A tryptophan on a helix of methylated-DNA--protein-cysteine methyltransferase marks one side of the site considered here, a surface rich in alanine, glycine and proline. The binder is a 68-residue minibinder that meets this target mainly through two helices. All structures and binding outcomes are computational estimates, and none has been measured.

Target sequence: MSSTTGSCEALCYCLEETPFGWLALLGSAGGLRRVSLQPEPQEALDGLGDAVNGAEGNPAVFAKALVAFREYFAGNVIALDGIPLDLSNASPFFGAAWAACRGIPAGETRSYQWLAEAAGNSKASRAAGQAMARNPFPLIIPCHRVVGSTGSLHGYGAGGIGVKARLLEMERQQGTML

Starting binder: QSLDEPSLEDFANALRSMVKHGVGAHAVRWLLEIAAKYHGIETGAASEADRRRYAEIRAEVLRLLREQ

Each candidate is made from the incumbent, the best design so far, and compared with it. Mutations are always in the binder.

The first candidate carries H to N at position 21, where the histidine of the first helix rests against target W114, E117 and A118. Should the binder carry this mutation, its predicted affinity will fall. No reliable complex emerges, but asparagine plausibly covers less of the tryptophan than a flat ring does.

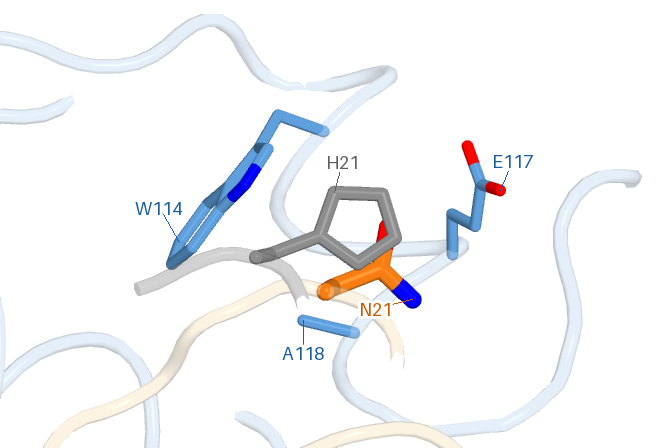
H to N at position 21, with the old side chain gray, the new one orange, and target W114, E117 and A118 blue. Only one of the repeated predictions is pictured each time, with dashes for its possible hydrogen bonds; only those that persist from model to model count as bonds in the text.

The binder is next altered by Y to F at position 38, a second-helix residue with no steady target partner. Its modelled grip stays about as it was. The candidate's placement is uncertain, so the hydroxyl can only tentatively be called dispensable.

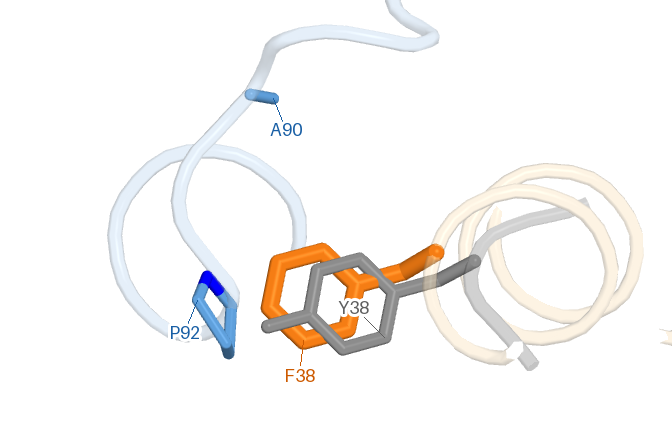
Y to F at position 38, with target A90 and P92.

Two mutations come together in S to R at position 17 and L to A at position 31. The serine hydrogen-bonds to the backbone of target E117, and the leucine covers target G95 and A96. With the incumbent as the baseline, the pair lowers predicted affinity. The geometry is unresolved, and losing either the short hydrogen-bond donor or the hydrophobic cover could be responsible.

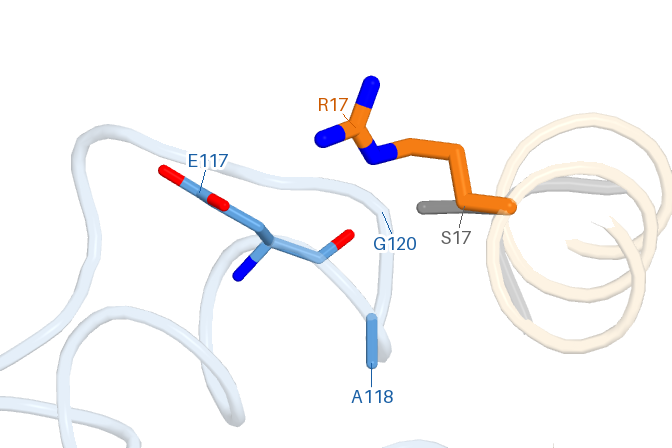
S to R at position 17, laid onto the incumbent's pose, with target E117, A118 and G120.

Another candidate joins M to A at position 18 with Y to E at position 38. The methionine lies on target A99 and A100, while the tyrosine has no consistent contact. Versus the incumbent, this candidate is predicted to bind worse. It has no dependable pose. Alanine may be too short to reach the target's alanines, although the new charge could also contribute.

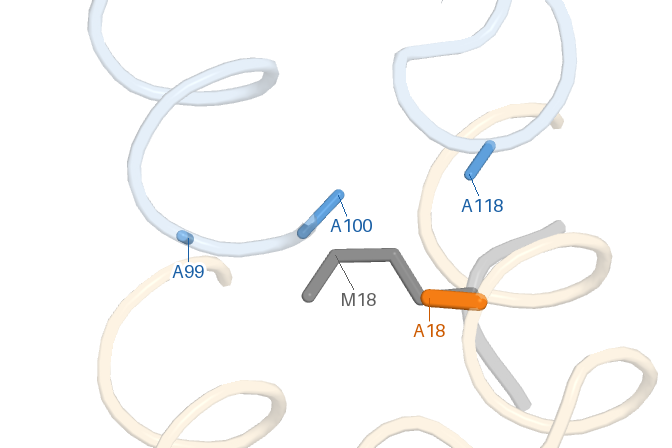
M to A at position 18, with target A99, A100 and A118.

H to F at position 21 is then paired with W to Y at position 30. The histidine adjoins target W114, E117 and A118, and the tryptophan spans target L85, L87, A99, R102 and I141. If both mutations are applied, binding is expected to go down. The complex cannot be placed reliably. Both replacements are aromatic, which suggests that ring size or polarity matters at one position at least.

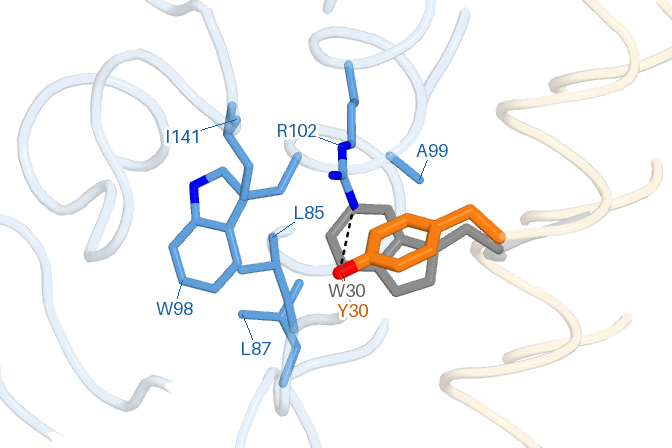
W to Y at position 30, with target L85, L87, W98, A99, R102 and I141.

In the loop between the binder's helices, V to Q at position 23 replaces a residue touching target A100 and W114. Should the binder carry glutamine here, its computed affinity will drop. No clear arrangement is found, though a long polar side chain probably suits these nonpolar neighbours less than compact valine does.

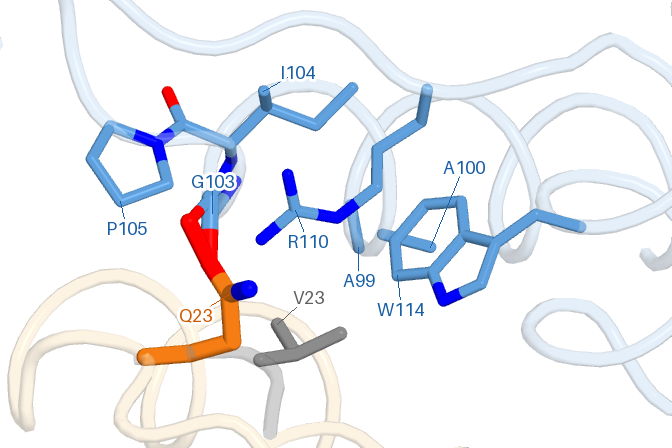
V to Q at position 23, with target residues including A100, G103 and W114.

The binder is altered by L to E at position 31, the leucine over target G95 and A96. Its predicted grip is thereby loosened. The pose is uncertain, but a likely cost is burying a carboxylate against a surface with no compensating charge.

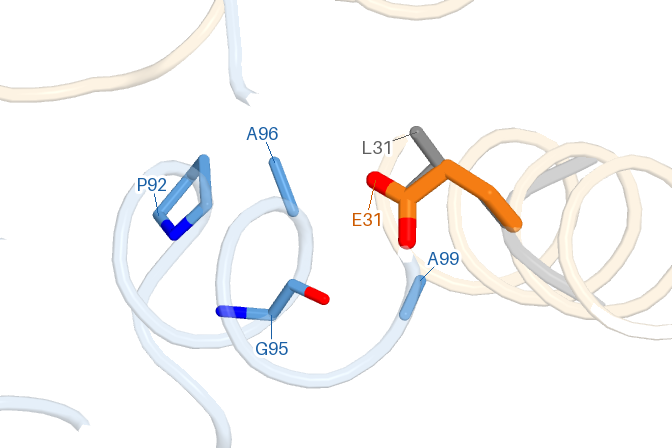
L to E at position 31, laid onto the incumbent's pose, with target P92, G95, A96 and A99.

A to Q at position 14 enlarges a first-helix residue that only grazes target A96, A118, A119 and G120. Relative to the incumbent, the mutation lowers expected affinity. Without a trustworthy structure, one can only infer that the gap here leaves little room for glutamine.

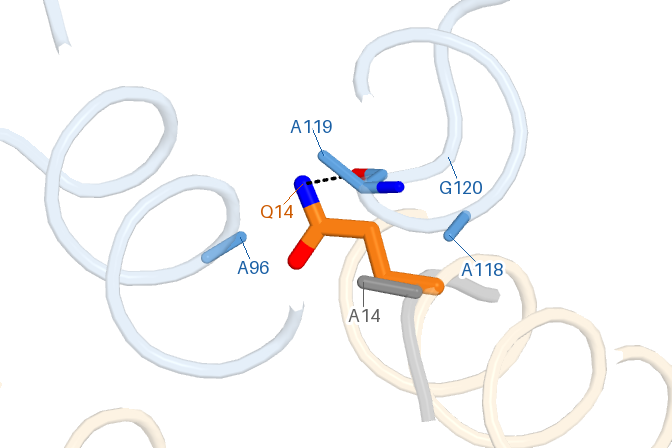
A to Q at position 14, with target A96, A118, A119 and G120.

G to Q at position 24 gives a side chain to a loop residue with no lasting target contact. Versus the incumbent, this candidate is predicted to bind far better, and it becomes the new incumbent. The glutamine lies against target G103 and P105, and its backbone hydrogen-bonds to that of G103. Binder H26 also gains contact with target D81, and binder W30 with target W98. Replacing flexible glycine may settle the loop and help seat the adjoining helix.

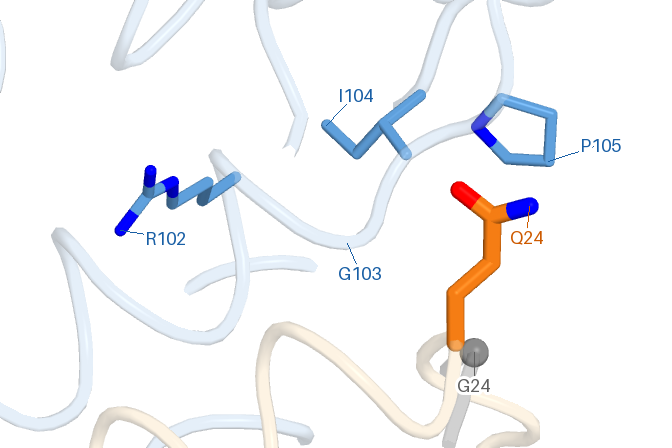
G to Q at position 24, with target R102, G103, I104 and P105.

A to R at position 27 changes a second-helix alanine that sits against target R102. If this mutation is applied, predicted binding will go down sharply. No convincing pose remains, perhaps because arginine crowds a close contact and brings two positive charges together.

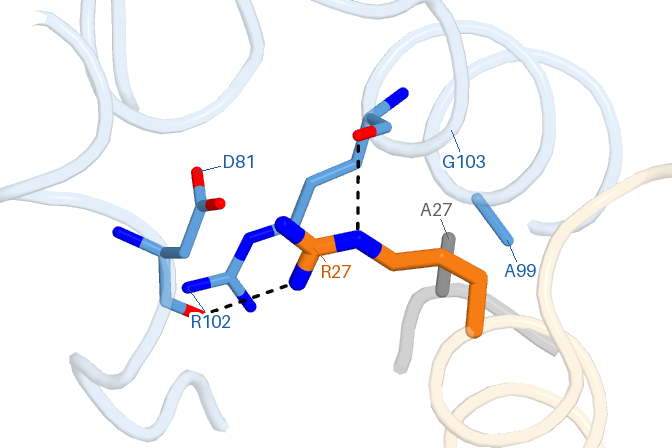
A to R at position 27, with target D81, A99, R102 and G103.

D to E at position 10 lengthens a first-helix residue touching target P92. Should the binder carry it, its modelled affinity will rise, and so the mutation is kept. Glutamate still meets P92, while binder P6 loses its contact with that residue. These contacts do not explain the gain.

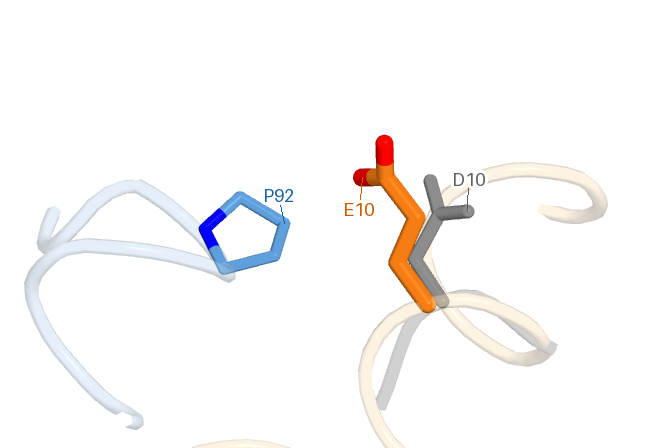
D to E at position 10, with target P92.

The binder is then altered by H to I at position 26, where the histidine leans on target D81 and R102. Its computed grip is greatly loosened. Isoleucine finds no steady partner, binder V23 parts from target G103, and binder Q24 loses both its hydrogen bond to G103 and its contact with target P105. The polar ring seems to suit the charged pair and to help hold the neighbouring loop in place.

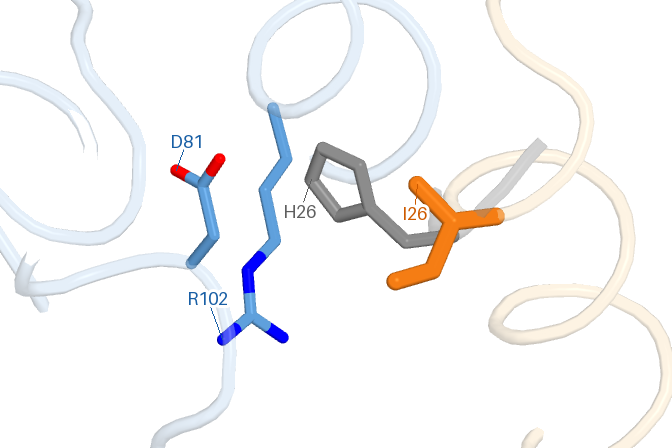
H to I at position 26, with target D81 and R102.

W to Y at position 30 returns alongside I to L at position 34. The tryptophan now contacts target L85, L87, W98, A99, R102 and I141, and the isoleucine meets target L87 in the starting complex. With the incumbent as the baseline, the pair lowers predicted affinity steeply. The binding mode is undetermined. Both candidates with tyrosine here fare worse, consistent with a patch that needs the larger indole, but neither isolates that mutation.

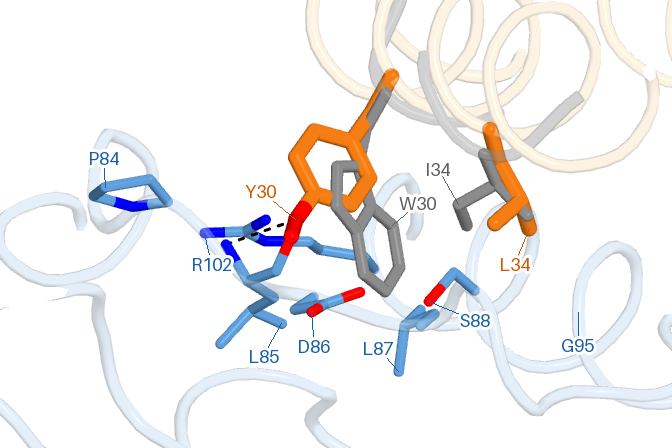
W to Y at position 30 and I to L at position 34, with target residues including L85, L87 and R102.

A further candidate combines P to W at position 6 with L to F at position 31. The proline, in the binder's N-terminal loop, now lacks a stable contact, while the leucine touches target A96 and A99. Versus the incumbent, the candidate is expected to bind better, and both mutations are carried forward. The tryptophan covers target P92, F93 and A96, and the phenylalanine lies across target G95, A96 and A99. Binder L3 gains contact and a backbone hydrogen bond with target F93, and binder M18 trades target A100 for A96. Binder E10 and Y38 leave target P92 and A90, respectively. Broad rings plausibly fit the shallow surface left by small target side chains, though neither mutation can be credited alone.

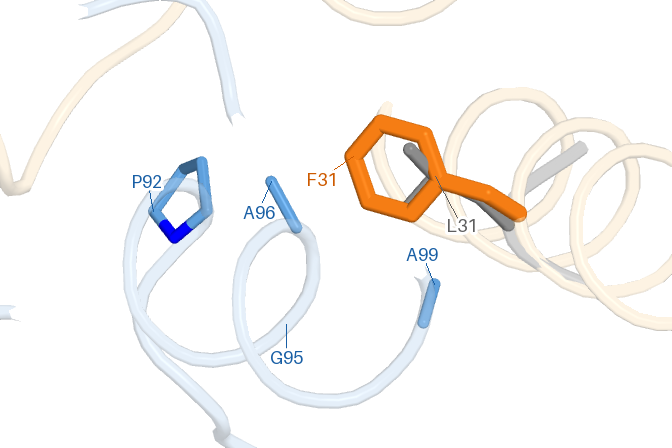
L to F at position 31, with target P92, G95, A96 and A99.

Q to K at position 24 replaces the glutamine that touches target G103 and P105 and hydrogen-bonds to the former. If it is applied, predicted binding will stay roughly flat, so the incumbent keeps glutamine. Lysine preserves those interactions and adds a salt bridge to target D81. The shared backbone bond and packing probably matter more than the side chain's tip, and the cost of desolvating the charges may offset the bridge.

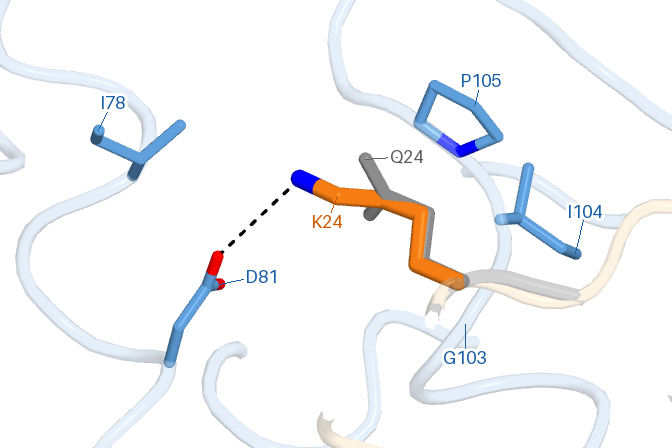
Q to K at position 24, with target residues including D81, G103 and P105.

The best design overall carries P to W at position 6, D to E at position 10, G to Q at position 24 and L to F at position 31. It is predicted to bind far better than the starting binder, with a confidently modelled interface.

Final binder: QSLDEWSLEEFANALRSMVKHGVQAHAVRWFLEIAAKYHGIETGAASEADRRRYAEIRAEVLRLLREQ

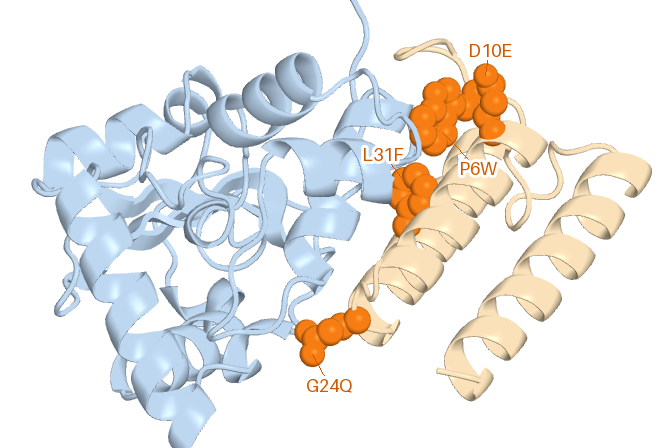
The whole final complex, with the target pale blue, the binder pale orange and the side chains that differ from the start as orange spheres.

The predictions favor a binder that lays large nonpolar side chains over the target's small residues from P92 to A99, as binder W6, M18 and F31 do, and that keeps W30 against target L85, L87 and I141. Support for these particular side chains comes largely from paired mutations. Beside target W114, they favor histidine at binder position 21 and compact valine at 23, while glutamate is preferred to aspartate at 10 for unclear reasons. The largest predicted gain lies at binder position 24, where glutamine or lysine can meet target P105 and bond through the backbone to G103, apparently supported by polar histidine at 26. The changes to avoid in the binder are bulky replacements for the alanines at 14 and 27, especially a positive charge facing target R102, along with an acid at 31, a long polar residue at 23 and an aliphatic one at 26.